Biochemist: The target is the ribosomal processing cysteine protease Prp from Eubacteriaceae: MIQINVWEDEEQKIKKFLVKGHAGYGEEGWDIVCSAVSALTIATLNGLTEYVSIPLDIEIEDGYVYCAITTKMSKLQTIQSQAILQTMKLAFENIVDEYGEYVKMDKMKI

The starting binder is a nanobody: QVQLVESGGGLVQVGGSLRLSCVVSGSISSMLLIGWYRQAPGKRREMVADIFFLGAINYAGSVKGRFTISRDNAKKTSYLQMNNVKPEDTGVYYCRLINPRAYWGQGTQVTVSS

Folding the sequences together gives this model.
């Protein structure tokens, strides 16, 4: 089971997210979902760090990625980061809709 | 500074086995995606295998069933177990890390002889 947590502020801006899970146990649907979630997570981190160029609080361990924006951002950086993060969230929602036996997403308030 | 160092390359006979290692050192604590690429003389570099932080593994069709990729996150190391090697497996094998920026190793030569 992959668990995705997204933390939103009162303006529904994403400030933190967590992706965690164990390696699949040989089921075909697991490999597809695991690859899709992994690739989206990596693309999001790359866009935030390399394109928007904002410092992030990132924790990466086996089967675990945590990312938080804890620094103040410019107006432009806020727009850019939210476009990337909201794209990630929308994609995760679609994956959960199709593969709800393998992945779950919880939205949380800060 | 991040470095990727491959080892374990060398000469192997057709049908034999070889195990490659890639050690990641420097200011990186873990590996989002680590994998292996190879380049034969006169050919483009091609993907061989990779493994994501959630455990999904991908293989090139030409090596599926013969090669096995694994990772040891505590040692920041990836392994490529090459079994039943063929002459077409000859080439320079490169380790690639994405975290989230891409990094490449220097390569290790694998030569399959009859």
């Amino acid at each position: 089971m992959i668990q995705i947590n997204v933390w939103e502020d009162e303006e529904q801006k994403i400030k933190k997210f967590l992706v965690k899970g164990h390696a699949g146990y040989g089921e075909e649907g697991w490999d597809i979902v695991c690859s899709a979630v992994s690739a989206l997570t990596i693309a999001t981190l790359n866009g935030l760090t390399e394109y928007v160029s904002i410092p992030l609080d990132i924790e990466i361990e086996d089967g675990y990625v945590y990312c938080a924006i804890t620094t103040k951002m410019s107006k432009l950086q806020t727009i850019q980061s939210q476009a990337i993060l909201q794209t990630m969230k929308l994609a995760f929602e679609n994956i959960v809709d199709e593969y709800g036996e393998y992945v779950k997403m919880d939205k949380m308030k800060i | 500074q991040v470095q990727l160092v491959e080892s374990g390359g060398g000469l192997v006979q057709v049908g034999g086995s070889l195990r490659l290692s890639c050690v990641v050192s420097g200011s990186i604590s873990s590996m989002l995606l680590i994998g292996w690429y190879r380049q034969a003389p006169g050919k483009r570099r091609e993907m061989v295998a990779d493994i994501f932080f959630l455990g999904a593994i991908n293989y090139a069709g030409s090596v599926k069933g013969r090669f096995t990729i694994s990772r040891d996150n505590a040692k920041k190391t990836s392994y490529l177990q090459m079994n039943n090697v063929k002459p077409e497996d000859t080439g320079v094998y490169y380790c690639r890390l994405i975290n989230p920026r891409a990094y490449w190793g220097q390569g290790t030569q694998v030569t399959v002889s009859s």

Where do they meet?

Structural biologist: Every structure here is computed, and each change in binding is a model's judgement of the interface, not a measurement. Numbering runs sequentially along each chain, without an antibody scheme. The nanobody's CDR2 lies between a target helix bearing Cys34, Ser38 and Ile42 and strands bearing Val19 and Val65. CDR1 reaches target Ile60, and CDR3 meets target Leu45, Asn46 and Glu50.

Biochemist: Is the F53Q, L54N mutant predicted to bind less well than the starting design?

Structural biologist: Yes, far less well. In CDR2, Phe53 originally lies against target Val19, Thr41, Tyr64 and Val65, and Leu54 against Ile2, Cys34 and Val37. The mutant cannot be placed reliably. Polar amides probably suit these greasy surfaces poorly, though I cannot separate the two substitutions.

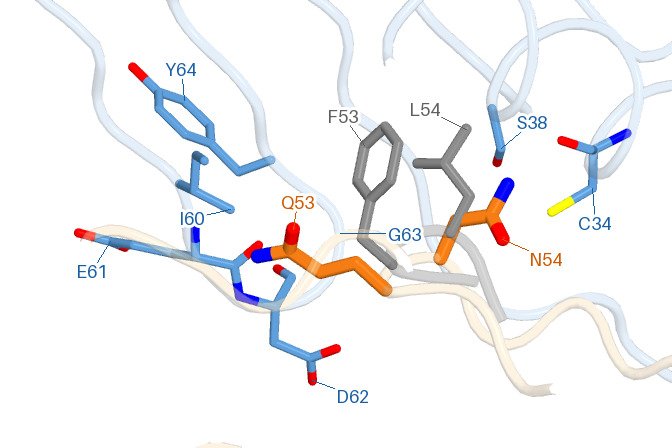
F53Q and L54N, overlaid on the earlier pose near target Cys34, Ser38 and Tyr64, with old side chains gray, new ones orange and target residues blue. Only one of the repeated predictions is pictured each time, with dashes for its possible hydrogen bonds; the text goes by what most predictions agree on, which may be fewer bonds.

Biochemist: Do L32F and F53Y together leave predicted binding intact?

Structural biologist: No, they impair it. Leu32, in CDR1, starts out touching target Ile42 and Ile60. Both replacements add bulk, so crowding is possible, but the pose is too uncertain to show it. We keep the starting design.

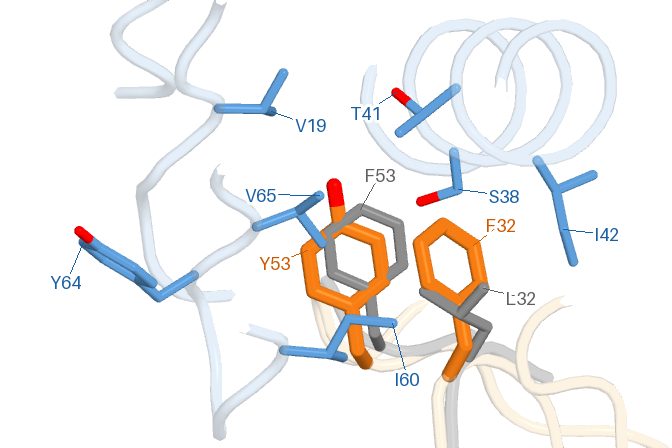
L32F and F53Y with target Val19, Thr41, Ile42 and Ile60.

Biochemist: Any predicted binding penalty from F52S?

Structural biologist: None; it's a bonus. Phe52 in CDR2 rests on target Ser35, Ser38 and Ile42, whereas serine hydrogen-bonds to Ser38. A few neighbouring contacts go, but Leu32 gains target Leu45, Leu33 gains Ile42, and the Pro100 backbone bonds to Asn46. I infer that a small polar residue lets the loops settle better against the helix. This becomes the running best.

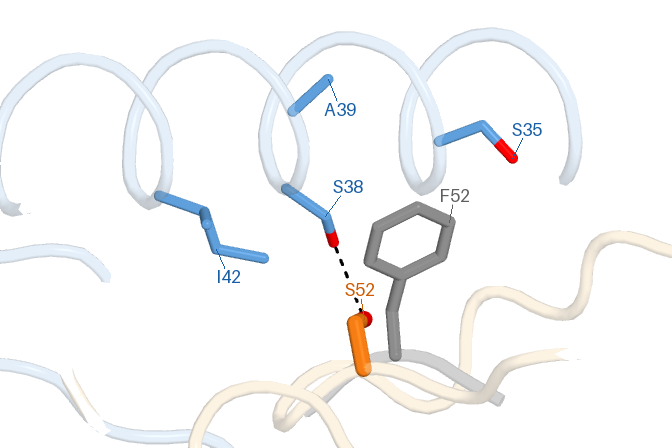
F52S with target Ser35, Ser38, Ala39 and Ile42.

Biochemist: Does the L32N mutant show enhanced affinity over the running best?

Structural biologist: No, predicted affinity is greatly diminished. Leu32 sits among target Ile42, Leu45 and Ile60, and with asparagine no dependable pose emerges. Those hydrocarbon side chains offer an amide no hydrogen bonds, which may be why.

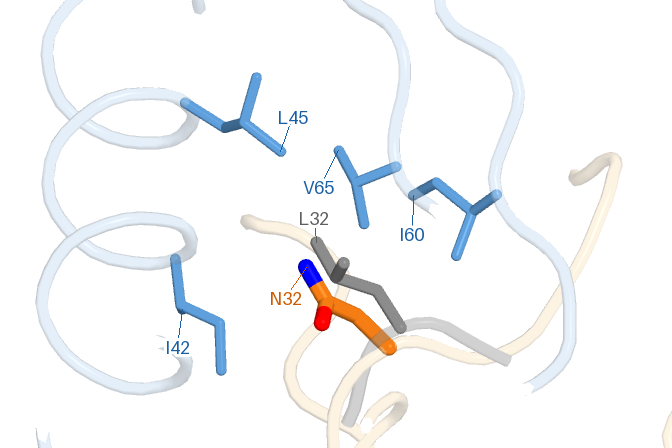
L32N with target Ile42, Leu45, Ile60 and Val65.

Biochemist: Does the L33I mutant bind less well than the running best?

Structural biologist: Yes, less well in the model. Either side chain at this CDR1 position touches target Ile42, but Pro100 trades its backbone hydrogen bond to target Asn46 for simple contact. Moving the branch closer to the backbone may nudge the neighbouring loop.

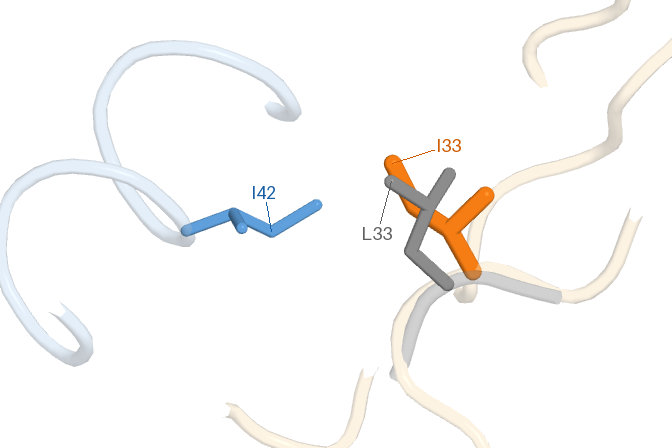
L33I with target Ile42.

Biochemist: Does L32H leave binding intact?

Structural biologist: No, it is predicted to impair it. Histidine keeps leucine's contacts with target Ile42, Leu45 and Ile60 and adds Thr41. Touching more need not help: a flat, polar ring probably matches this aliphatic patch less well.

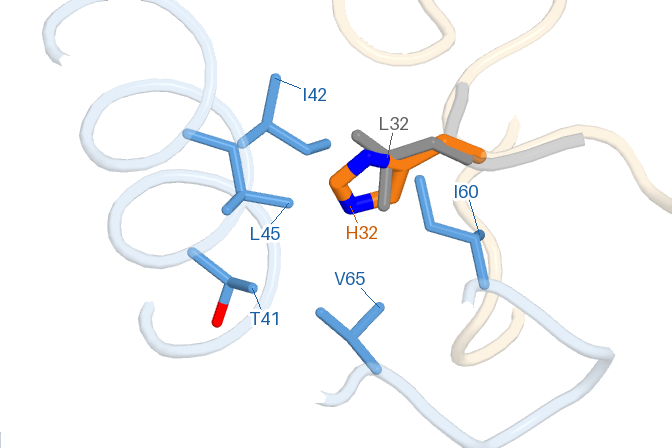
L32H with target Thr41, Ile42, Leu45 and Ile60.

Biochemist: Any binding penalty from L32V?

Structural biologist: Yes, a large predicted penalty. Valine still reaches target Ile42, Leu45 and Ile60, but over in CDR2, Leu54 loses target Gly21 and a backbone hydrogen bond to Ala23. The shorter side chain may change how the nanobody sits, though the local contacts don't explain so large a drop.

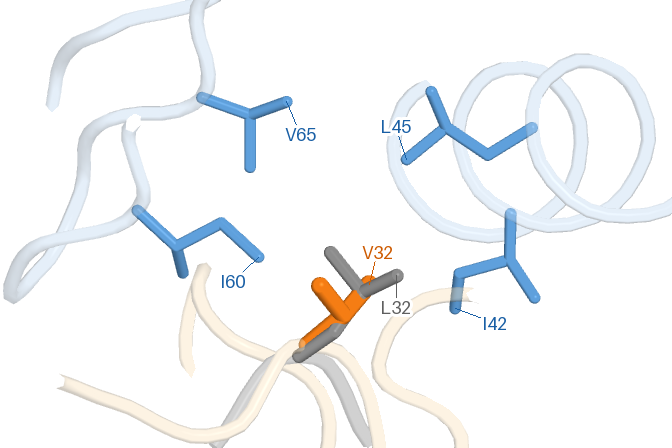
L32V with target Ile42, Leu45, Ile60 and Val65.

Biochemist: Does the L54P mutant show enhanced affinity over the running best?

Structural biologist: No, the computed affinity falls steeply. Leucine touches target Gly21, Val37 and Gly63. Proline keeps the backbone bond to target Ala23 but swaps those contacts for Cys34 and Ser38. Its ring probably cannot reach as deep, and it also constrains the loop.

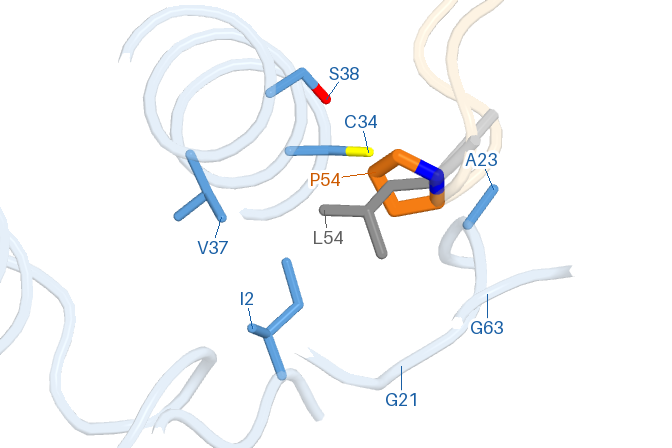
L54P with target Gly21, Ala23, Cys34, Val37, Ser38 and Gly63.

Biochemist: Does the S30G mutant bind less well than the running best?

Structural biologist: No, it is predicted to bind better. Ser30 in CDR1 rests on target Ile60, which glycine only grazes, and Arg101 loses its salt bridge to target Glu50. The contacts don't explain the gain; extra backbone freedom is one possibility. S30G joins F52S in the running best.

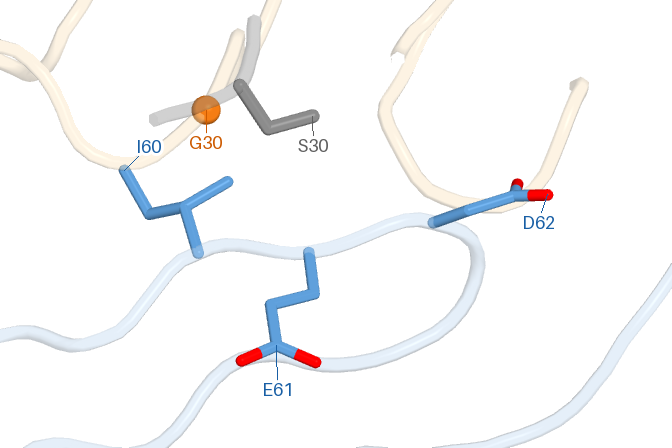
S30G with target Ile60, Glu61 and Asp62.

Biochemist: Do G55L and A102I together leave binding intact?

Structural biologist: Yes, and the model says they improve it. In CDR2, Gly55 skims target Cys34 and Leu55 skims Ala23. In CDR3, Ala102 has no consistent partner and Ile102 just brushes target Asn46. Elsewhere, Leu32 shifts from target Ile42 to Val65, Ile98 picks up Ile42, and framework Arg71 forms a salt bridge with target Asp62. The benefit therefore looks indirect, and I cannot credit either substitution alone. Both are carried forward.

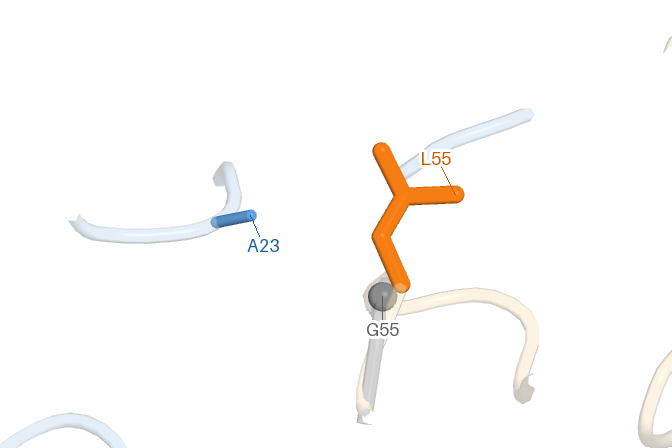
G55L, from the mutant that also carries A102I, with target Ala23.

Biochemist: Any binding penalty from L54W?

Structural biologist: Yes, a heavy one is predicted. Leu54 now contacts target Cys34, Val37 and Gly63, and tryptophan adds Ile2, Val19 and Ser38. But Phe53 loses target Val19 and Thr41, and Ser29 loses its hydrogen bond to the target's Ile60 backbone. The big ring seems to gain room at its neighbour's expense.

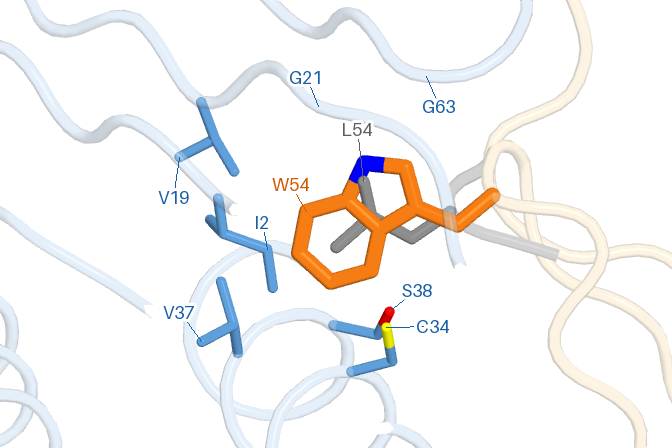
L54W with target Ile2, Val19, Cys34, Val37 and Ser38.

Biochemist: Does the L32I mutant show enhanced affinity over the running best?

Structural biologist: No, it is diminished in the prediction. Leucine touches target Leu45, Ile60 and Val65; isoleucine touches Ile42 and Ile60. Arg71 also loses its salt bridge to target Asp62, although Asn73 gains a hydrogen bond there. The two isomers are similarly greasy, so shape probably matters here.

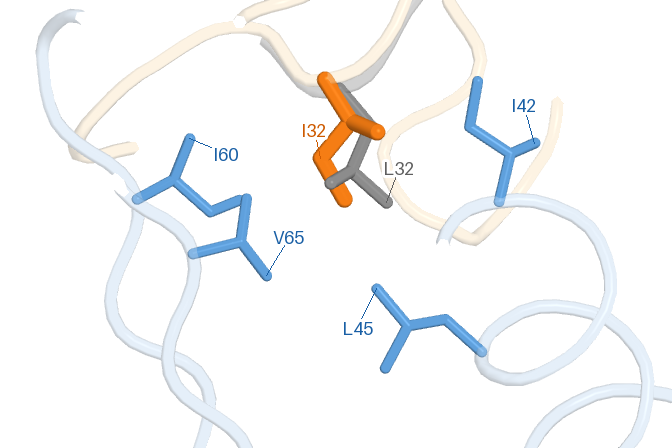
L32I with target Ile42, Leu45, Ile60 and Val65.

Biochemist: Does the S52F, L55G mutant bind less well than the running best?

Structural biologist: Yes, far less well by the model's estimate. Both positions revert to their starting residues. Phe52 spreads over target Ser35, Ser38, Ala39 and Ile42 in place of serine's hydrogen bond, and Pro100 loses its bond to target Asn46. Position 55 only grazes target Ala23 either way. That fits the earlier preference for Ser52, but L55G may contribute.

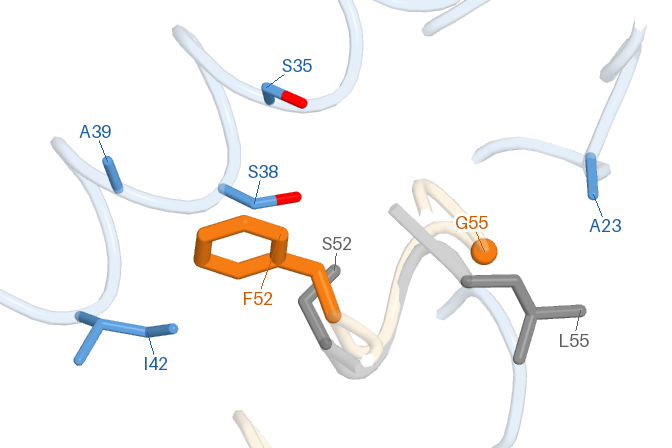
S52F and L55G with target Ala23, Ser35, Ser38, Ala39 and Ile42.

Biochemist: Does L54T leave binding intact?

Structural biologist: No, modelled binding is impaired. Threonine hydrogen-bonds to target Ser38 and the backbones of Ala23 and Cys34, but gives up leucine's contacts with Val37 and Gly63. Phe53, Ile98 and Pro100 each lose a contact too. The new bonds apparently don't repay the lost nonpolar packing.

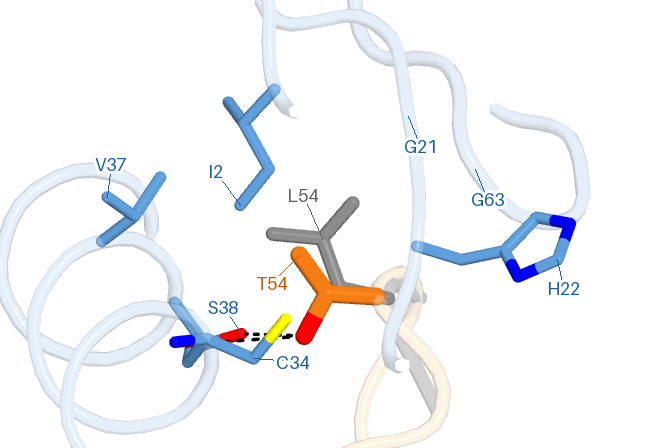
L54T with target Cys34, Val37, Ser38 and Gly63.

Biochemist: Any binding penalty from L32A with F53Y?

Structural biologist: Yes, a large one in the prediction. Ala32 touches target Ile42 and Ile60 but misses leucine's partners Leu45 and Val65. Tyr53 keeps phenylalanine's contacts and adds a hydrogen bond to target Thr41, while Ser29 loses its bond to target Ile60. Given valine's result, I suspect the shortened residue 32, but F53Y has not appeared alone.

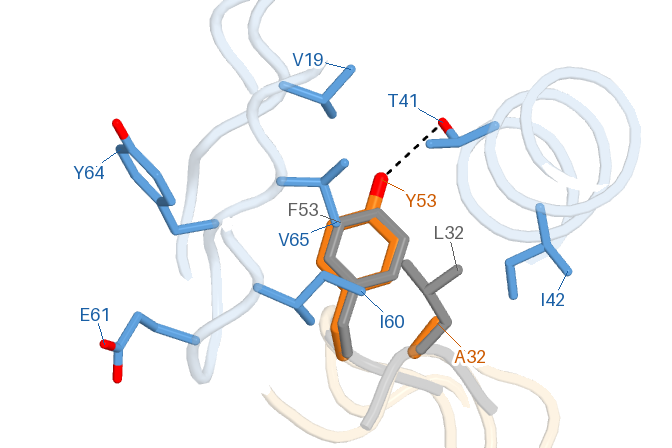
L32A and F53Y with target Val19, Thr41, Ile42, Ile60 and Val65.

Biochemist: Does the M31R, L54K mutant show enhanced affinity over the running best?

Structural biologist: No, predicted affinity is much diminished. Met31 in CDR1 only brushes target Ile60, while Leu54 nestles against target Cys34, Val37 and Gly63. The mutant has no trustworthy pose. Burying lysine's charge there would plausibly be costly, though arginine may share the blame.

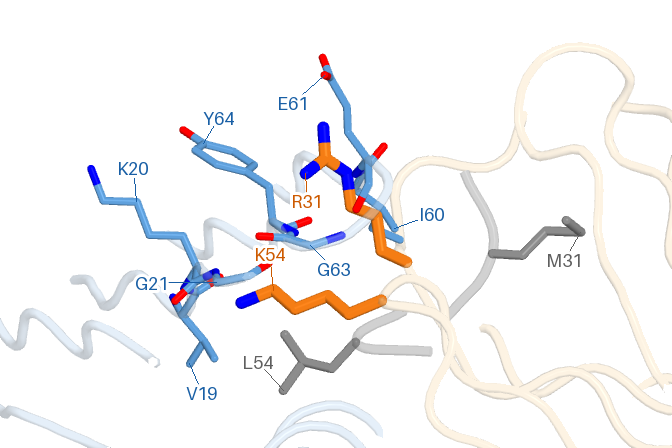
M31R and L54K, overlaid on the earlier pose near target Val19, Gly21, Ile60 and Gly63.

Biochemist: Which design comes out best overall?

Structural biologist: The one carrying S30G, F52S, G55L and A102I. It is predicted to bind far better than the start, with a confidently modelled interface. Its sequence is: QVQLVESGGGLVQVGGSLRLSCVVSGSISGMLLIGWYRQAPGKRREMVADISFLLAINYAGSVKGRFTISRDNAKKTSYLQMNNVKPEDTGVYYCRLINPRIYWGQGTQVTVSS

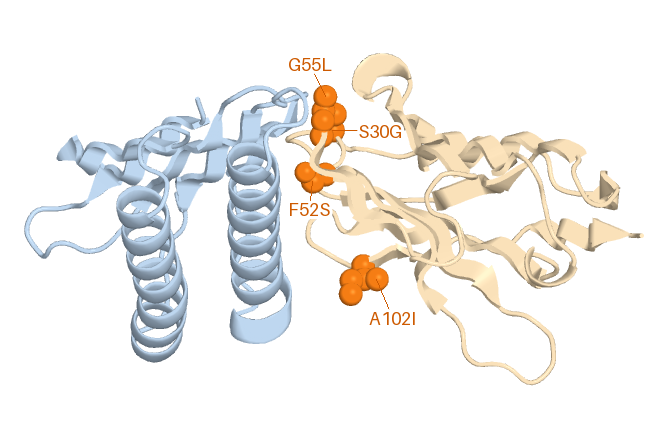
The final complex, with the target pale blue, the binder pale orange and side chains that differ from the start as orange spheres.

Biochemist: So what does this target want from a binder?

Structural biologist: The predictions favor a closely fitted hydrophobic core. That means binder Leu32 against target Leu45, Ile60 and Val65, Leu33 against Ile42, and Leu54 against Cys34, Val37 and Gly63. Phe53 covers target Val19, Thr41, Tyr64 and Val65 and bonds to the Gly63 backbone, though it is only ever changed alongside another residue.

Beside that core, they favor a small hydrogen-bonding serine at binder position 52, facing target Ser38, along with Gly30 and the Leu55 and Ile102 pair. In the final model, Pro100 lies against target Leu45 and bonds to Asn46, Ser29 bonds to the target's Ile60 backbone, and Arg71 and Arg101 pair with target Asp62 and Glu50. None of those four binder residues is varied, so their value is uncertain.

The predictions argue against phenylalanine at 52, isoleucine at 33, and polar, shorter, bulkier or differently branched replacements for the leucines at 32 and 54. Extra contacts or hydrogen bonds at those two positions do not make up for losing leucine's fit.